The target was probable flagellum biosynthesis repressor protein FlbT 2 from Bradyrhizobium diazoefficiens.

Target sequence: MKISLRAGERIYINGAVLRVDRKVSVELVNDVMFLLEGQIMQASDATTAMRQLYFIVQLMLMNPTDVRDASALYGQHHAALVAVCESREMLDGLVAIDELVGATRYFEALKRIRALFPVEQAILAGVATDIPFEAA

Starting minibinder sequence: SKEELKEKLVEALKKAIENGKSEEDIDEVADLMAEILGLDDKQKRWNKVFVKNFFDLLSPTELFDYLEKKFFNQ

This is the structural model for those sequences.
């Protein structure tokens, strides 16, 4: 698998953080879980329920040999979101995320969670995702 | 009394941290945030999931920094 990095961009691989001083292409010769700098969420940025879910799944990706605590927190958080979810689009997304996490496909789960951030914004703004409310 | 609500939120956060993050203290924080943000019942239930895990993901310093940025930097 080849990954392109821009000058100054960072990549996280198995506890190491690498920064490149030039545009480079890196080949991952074997299967390895990684995150690019723009995909890494800081704890202080986990300021919504779905950003928290992202951060928790990110912990599972970054610590694959010790996922027990993060997996428990994920299960609690995911179940709590499903229990209060009244958006079909969000519910369908949460189900898809759970399937990916259960299959240890954490990177794909992170992409799906990120795609739901606008849906969460609509929930917090009072816009139903199944039937849009007209603005007055 | 938006300023009063923000002061109550800071006090509720301090209390929740000091009391070991009891569910009742966390609920108070969530209720105050909902009132300040003007959340309806659906939004409040969604936001309460966030607040419940907020204390598990952030240190006390980060919690107060979040409050400062969200509610006091106007």
């Amino acid at each position: 698998m080849k990954i392109s990095l821009r000058a100054g961009e960072r990549i996280y691989i198995n506890g190491a953080v690498l920064r490149v001083d030039r545009k480079v292409s890196v080949e991952l010769v074997n299967d390895v879980m990684f995150l690019l700098e723009g995909q890494i969420m800081q704890a202080s940025d986990a300021t919504t329920a779905m950003r928290q879910l992202y951060f928790i799944v990110q912990l599972m990706l970054m610590n694959p040999t010790d996922v027990r605590d993060a997996s428990a927190l994920y299960g609690q958080h995911h179940a709590a979101l499903v229990a209060v979810c009244e958006s079909r689009e969000m519910l369908d997304g949460l189900v898809a995320i759970d399937e990916l996490v259960g299959a240890t496909r954490y990177f794909e789960a992170l992409k799906r969670i990120r795609a739901l951030f606008p849906v969460e914004q609509a929930i917090l703004a009072g816009v139903a995702t199944d039937i849009p409310f007209e603005a007055a | 009394s938006k300023e009063e609500l923000k002061e109550k939120l800071v006090e509720a956060l301090k209390k929740a941290i000091e009391n070991g993050k009891s569910e009742e203290d966390i609920d108070e924080v969530a209720d105050l945030m909902a009132e300040i943000l003007g959340l309806d019942d659906k939004q409040k239930r969604w936001n309460k999931v966030f607040v419940k895990n907020f204390f598990d993901l952030l240190s006390p310093t980060e919690l107060f920094d979040y409050l400062e940025k969200k509610f006091f930097n106007q």

All structures and effects on binding described here were computed, and none was measured experimentally.

## Design 1: Trp46→Glu/Phe54→His

On the binder's third helix, Trp46 sat in a largely hydrophobic target pocket that included Leu81, Val84, Met90 and Leu124, and hydrogen-bonded to target Glu120. Binder Phe54 only grazed target Gln52.

The pair was predicted to be severely damaging, and the starting sequence remained the parent. No reliable binding pose emerged. A carboxylate probably suited neither the greasy pocket nor the nearby Glu120, although the two mutations were not separated.

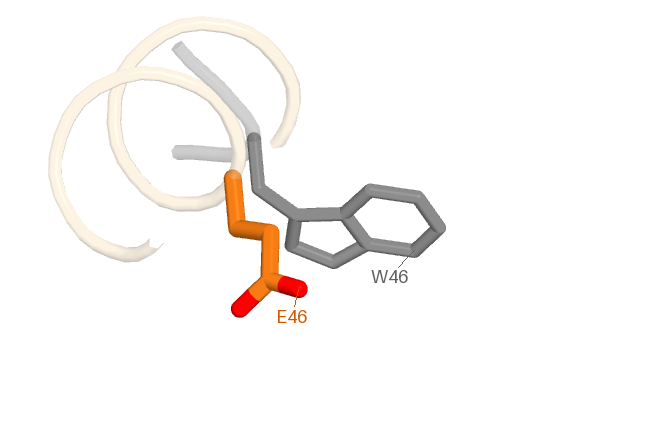
Trp46→Glu with the parent overlaid on the new pose, old side chain gray and new orange; target residues, blue in other close-ups, are too distant to appear. Dashes in these pictures mark polar contacts in a single prediction; the discussion ignores those that don't recur across predictions.

## Design 2: Trp46→Tyr/Asn53→Gln

The pocket tryptophan became a smaller aromatic, while binder Asn53, hydrogen-bonded to target His77, was lengthened.

This design outperformed the parent in silico and replaced it. In a shifted pose, Tyr46 kept the bond to target Glu120 and part of the hydrophobic packing. Gln53 still bonded to His77 and also reached the target's Gln52, Ile56 and Leu73 backbone. Tyrosine, like tryptophan, offers both a ring and a hydrogen-bond donor, which plausibly suited the pocket, but neither mutation could be credited alone.

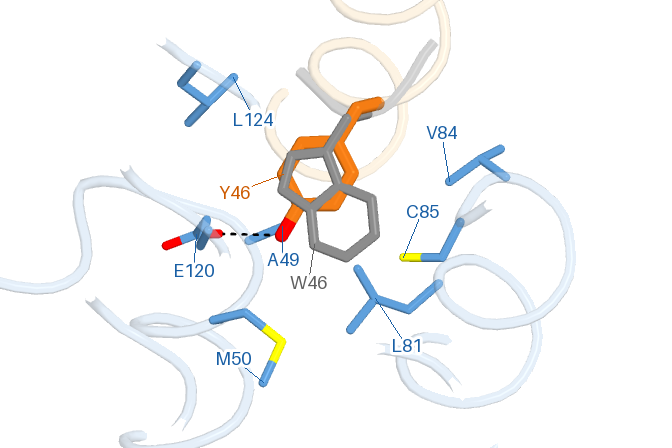
Trp46→Tyr among target residues including Leu81, Val84, Glu120 and Leu124.

## Design 3: Lys70→Asp

Lys70, on the binder's fourth helix, lay against target Thr129.

The charge reversal was predicted to be tolerated, without benefit, and was not kept. The pose moved, leaving Asp70 at the fringe of target Ser44. New binder contacts with target Phe133 may have offset the loss of packing between binder Tyr46 and target Leu124.

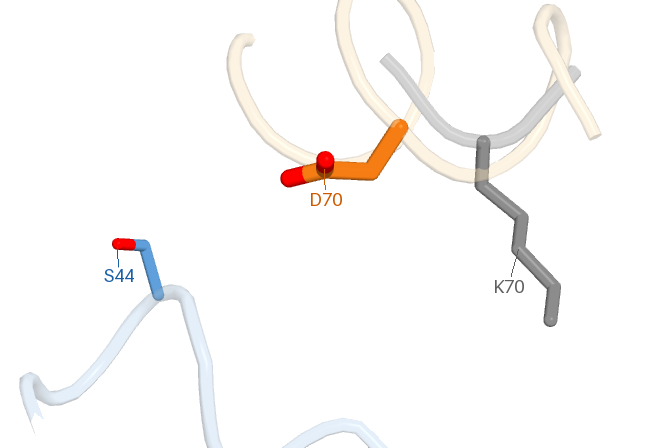
Lys70→Asp near target Ser44, with the parent overlaid on the new pose.

## Design 4: Leu39→Tyr

Leu39, in the binder loop before the third helix, made only marginal contact with target Val127.

Tyrosine was expected to help and was carried forward. The binder repositioned, with Tyr39 resting on target Leu124 and binder Val49 meeting target Ala49. The larger ring probably reached hydrophobic surface that leucine had left uncovered.

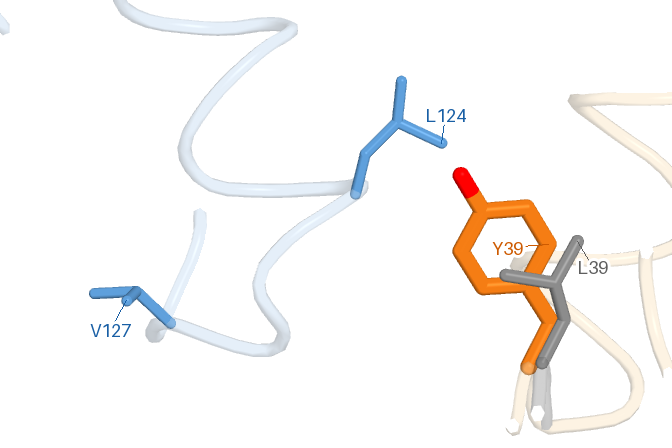
Leu39→Tyr beside target Leu124 and Val127.

## Design 5: Lys42→Arg/Leu58→Met

Binder Lys42 formed a salt bridge with target Glu86, and Leu58, in the loop after the third helix, touched target Ala43.

Together the mutations were predicted to stabilize the complex, and both entered the parent. Arg42 preserved the salt bridge, while Met58 settled against target Ser44. Arginine's broad charged group or methionine's flexibility may have improved the fit, but the similar contacts gave no clear explanation.

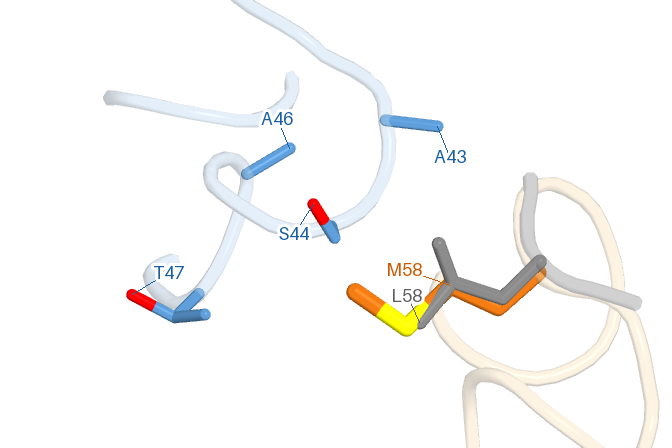
Leu58→Met with target Ala43, Ser44, Ala46 and Thr47.

## Design 6: Tyr39→Ser

This mutation exchanged the binder ring lying on target Leu124 for a small polar group.

It was expected to hurt badly, so Tyr39 stayed. Ser39 found no lasting partner, and binder Arg42 lost its salt bridge to target Glu86. With both leucine and serine trailing tyrosine, this loop appeared to need a large side chain, perhaps also to steady the adjoining helix.

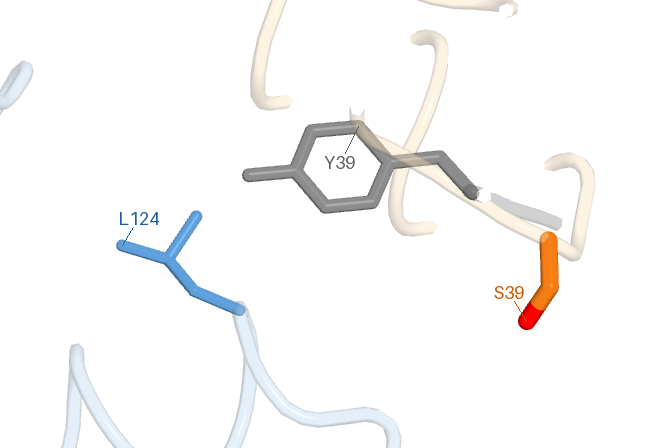
Tyr39→Ser next to target Leu124.

## Design 7: Arg42→Leu/Gln43→Asn

In the parent, Arg42 paired with target Glu86, and Gln43 hydrogen-bonded to the target backbone at Ile123 and Leu124.

The design underperformed by a wide margin in silico and was dropped. Leu42 still touched Glu86 but had no charge to offer, while Asn43 lay against target Leu124 and Val127 without the backbone bonds, probably because it was too short. Either loss could have been responsible.

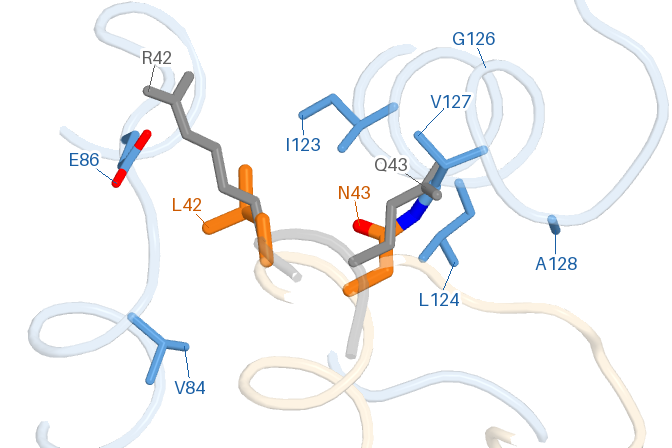
Arg42→Leu/Gln43→Asn with target residues including Glu86, Ile123, Leu124 and Val127.

## Design 8: Gln53→Ser/Met58→Ile

Binder Gln53 leaned on target Gln52 and His77, hydrogen-bonding to the latter, and binder Met58 contacted target Ser44.

These substitutions were predicted to destabilize the complex, and the parent stood. Ser53 retained the hydrogen bond but lost the packing, and branched Ile58 merely brushed target Ala43. Reduced surface contact at one or both positions was a likely cause.

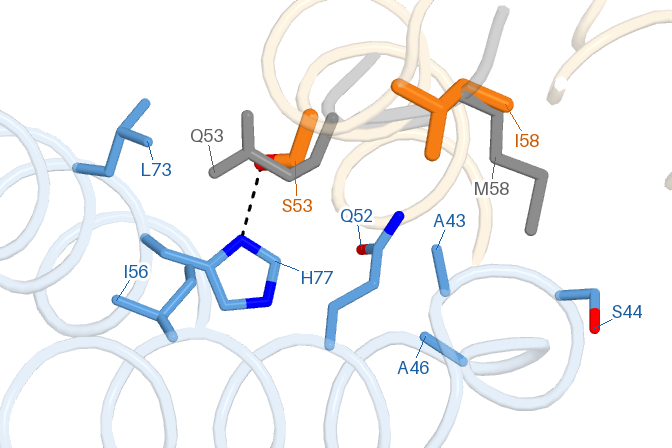
Gln53→Ser/Met58→Ile with target residues including Ala43, Ser44, Gln52 and His77.

## Design 9: Gln53→Asn

Binder Gln53, the neighbor of target Gln52 and His77, was returned to its starting identity.

The predicted effect was neutral, and glutamine was retained. Asn53 both touched and hydrogen-bonded to His77, while binder Arg42 gained a salt bridge to target Glu134. Either amide therefore seemed adequate in this background.

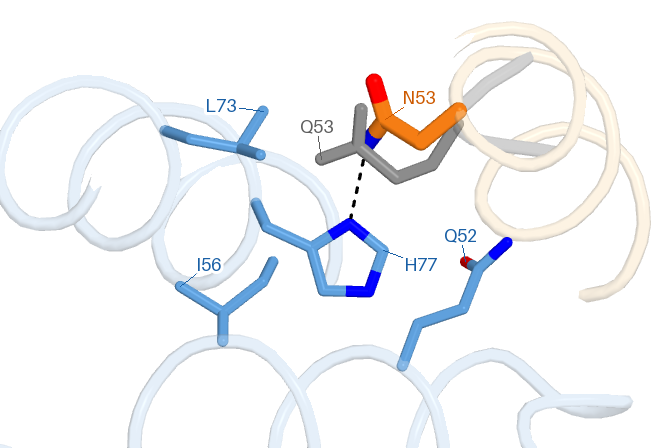
Gln53→Asn amid target Gln52, Ile56, Leu73 and His77.

## Design 10: Asp40→Ser/Phe54→Ala

The binder's loop residue Asp40 had no consistent target partner, and its Phe54 scarcely reached target Gln52.

The combination was predicted to be advantageous and became the parent. Ser40 and Ala54 stayed equally peripheral, although binder Val49 regained the contact with target Ala49 lost in design 5. Direct contacts at the mutated sites did not explain the gain; alanine's preference for helices was one possible contribution.

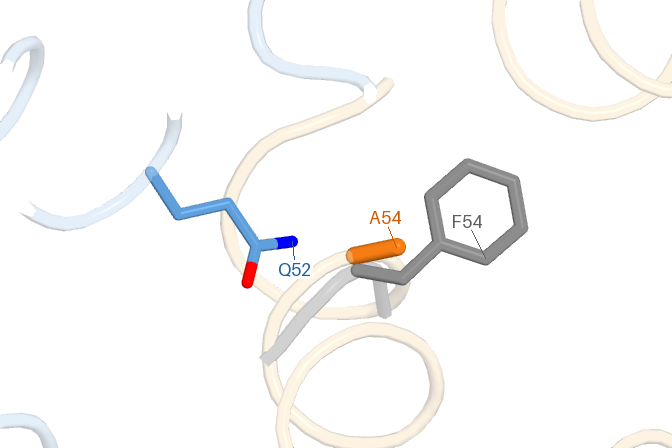
Phe54→Ala beside target Gln52.

## Design 11: Tyr46→His/Val49→Thr

Binder Tyr46 filled the pocket and bonded to target Glu120. One helical turn away, binder Val49 covered target Ala49, Ala80, Leu81 and Val84.

Modeling predicted strong destabilization, and neither mutation was kept. The binder could not be placed with confidence. Both replacements were more polar, so together they probably undermined the hydrophobic center of the interface.

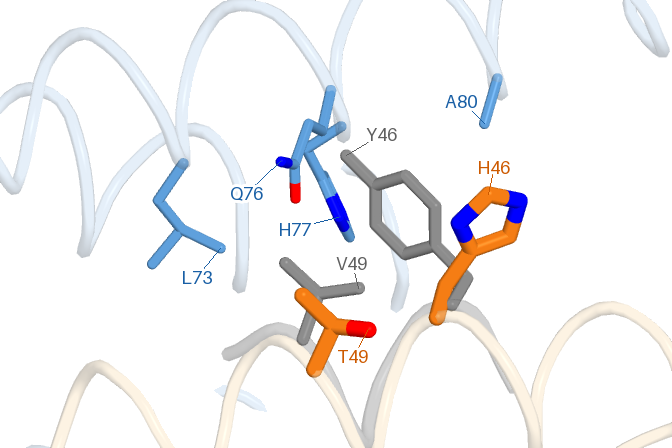
Tyr46→His/Val49→Thr with the parent overlaid on the new pose, near target Leu73, Gln76, His77 and Ala80.

## Design 12: Gln43→Trp/Phe50→His

Binder Gln43 bonded to the backbone of target Ile123, while binder Phe50 lay across target Thr47, Thr48, Ala49 and Gln52.

The pair was expected to hurt and was set aside. Trp43 touched target Ser87, Ile123 and Val127 but lacked the backbone bond. His50 added hydrogen bonds to the Thr47 backbone and Gln52, yet binder Tyr46 lost target Met90 and Leu124. The added polar contacts apparently failed to repay the losses.

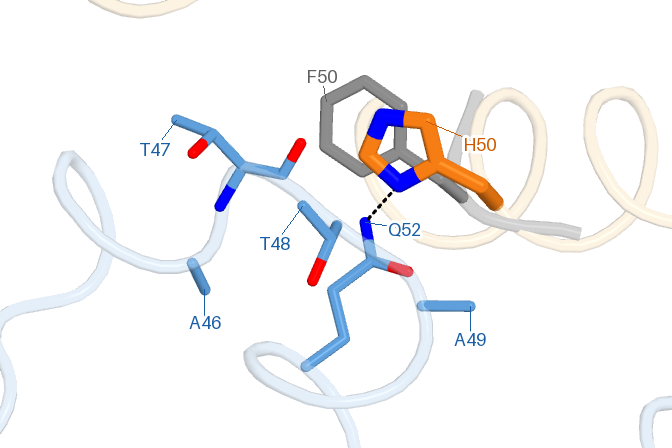
Phe50→His against target Ala46, Thr47, Thr48, Ala49 and Gln52.

## Design 13: Gln43→Tyr/Tyr46→Trp

A ring again replaced the binder glutamine bonded to target Ile123, and tryptophan took Tyr46's place in the pocket.

In silico, this design greatly underperformed the parent, which was retained. Tyr43 touched Ile123 without a hydrogen bond. Trp46 kept its bond to target Glu120 but missed Val84 and Leu124, and binder Arg42 lost its salt bridge. Two bulky rings one turn apart may have disturbed the seating of the helix.

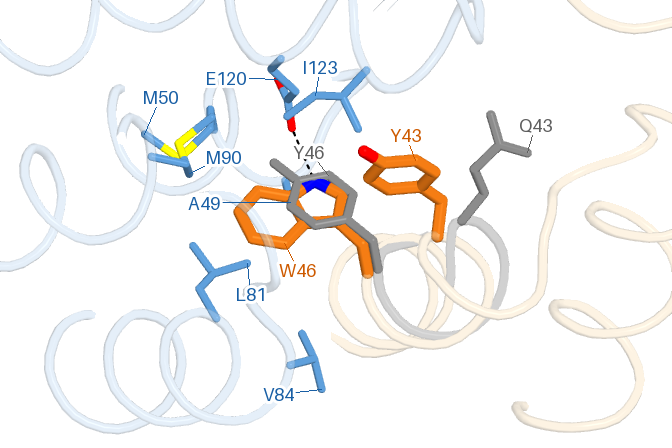
Gln43→Tyr/Tyr46→Trp with target residues including Leu81, Met90, Glu120 and Ile123.

## Design 14: Arg42→Lys/Tyr46→Trp

The same pocket substitution accompanied a change at binder Arg42, the salt-bridge partner of target Glu86.

Predicted binding was essentially unchanged, so the parent stayed. Trp46 reached target Val84 and Leu124 and bonded to Glu120, while Lys42 touched Glu86 but formed its salt bridge with target Asp130. This suggested that the penalty in design 13 came from Tyr43 or its pairing with tryptophan.

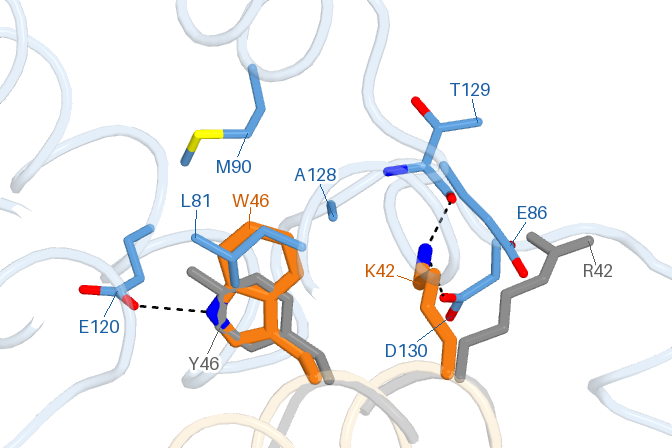
Arg42→Lys/Tyr46→Trp with target residues including Glu86, Met90, Glu120 and Asp130.

## Design 15: Ser40→Asp/Tyr46→Trp

Binder Ser40, which had no stable target contact, and the pocket residue Tyr46 both reverted to the starting residues.

The reversions were predicted to be tolerated but brought no gain and were not adopted. Asp40 remained unengaged. Trp46 added target Met50 and Ile123 to the pocket contacts, while binder Tyr39 lost its packing and Gln43 its backbone bond. Tryptophan seemed to trade fuller pocket coverage against neighboring interactions.

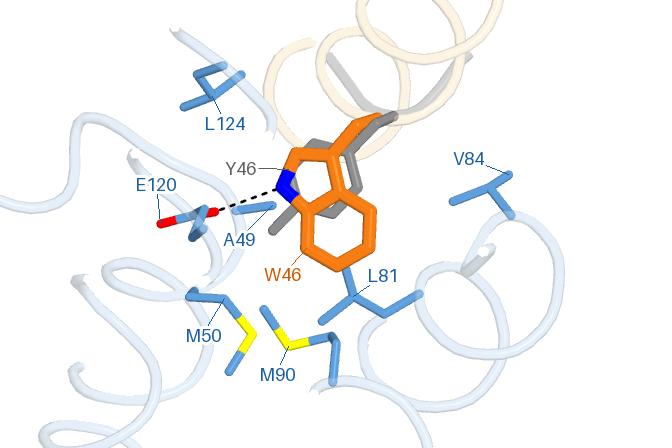
Tyr46→Trp among target residues including Met50, Leu81, Glu120 and Leu124.

## The preferred binder

Design 10 was the best overall and far outperformed the starting sequence in silico. It carried Leu39→Tyr/Asp40→Ser/Lys42→Arg/Trp46→Tyr/Asn53→Gln/Phe54→Ala/Leu58→Met.

Final sequence: SKEELKEKLVEALKKAIENGKSEEDIDEVADLMAEILGYSDRQKRYNKVFVKQAFDLMSPTELFDYLEKKFFNQ

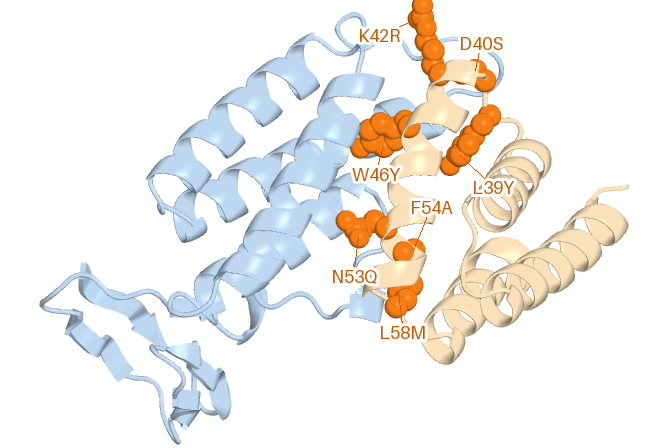
The final complex, with the target pale blue, the binder pale orange and side chains that differ from the start as orange spheres.

The predictions favored an interface built on the binder's third helix. At its center, position 46 called for tyrosine or tryptophan to fill the hydrophobic pocket and bond to target Glu120, supported by the binder's nonpolar Val49 and Phe50. Around these, the favored designs had a positive residue at 42 near target Glu86, glutamine at 43 facing the target backbone, and an amide at 53 for target His77. In the flanking binder loops, tyrosine was preferred at 39 and, less certainly, methionine at 58.

The predictions disfavored serine at binder position 39. On the evidence of paired mutations only, they also argued against making positions 46, 49 and 50 more polar, removing the charge at 42, shortening Gln43 or making it aromatic, and combining serine at 53 with isoleucine at 58.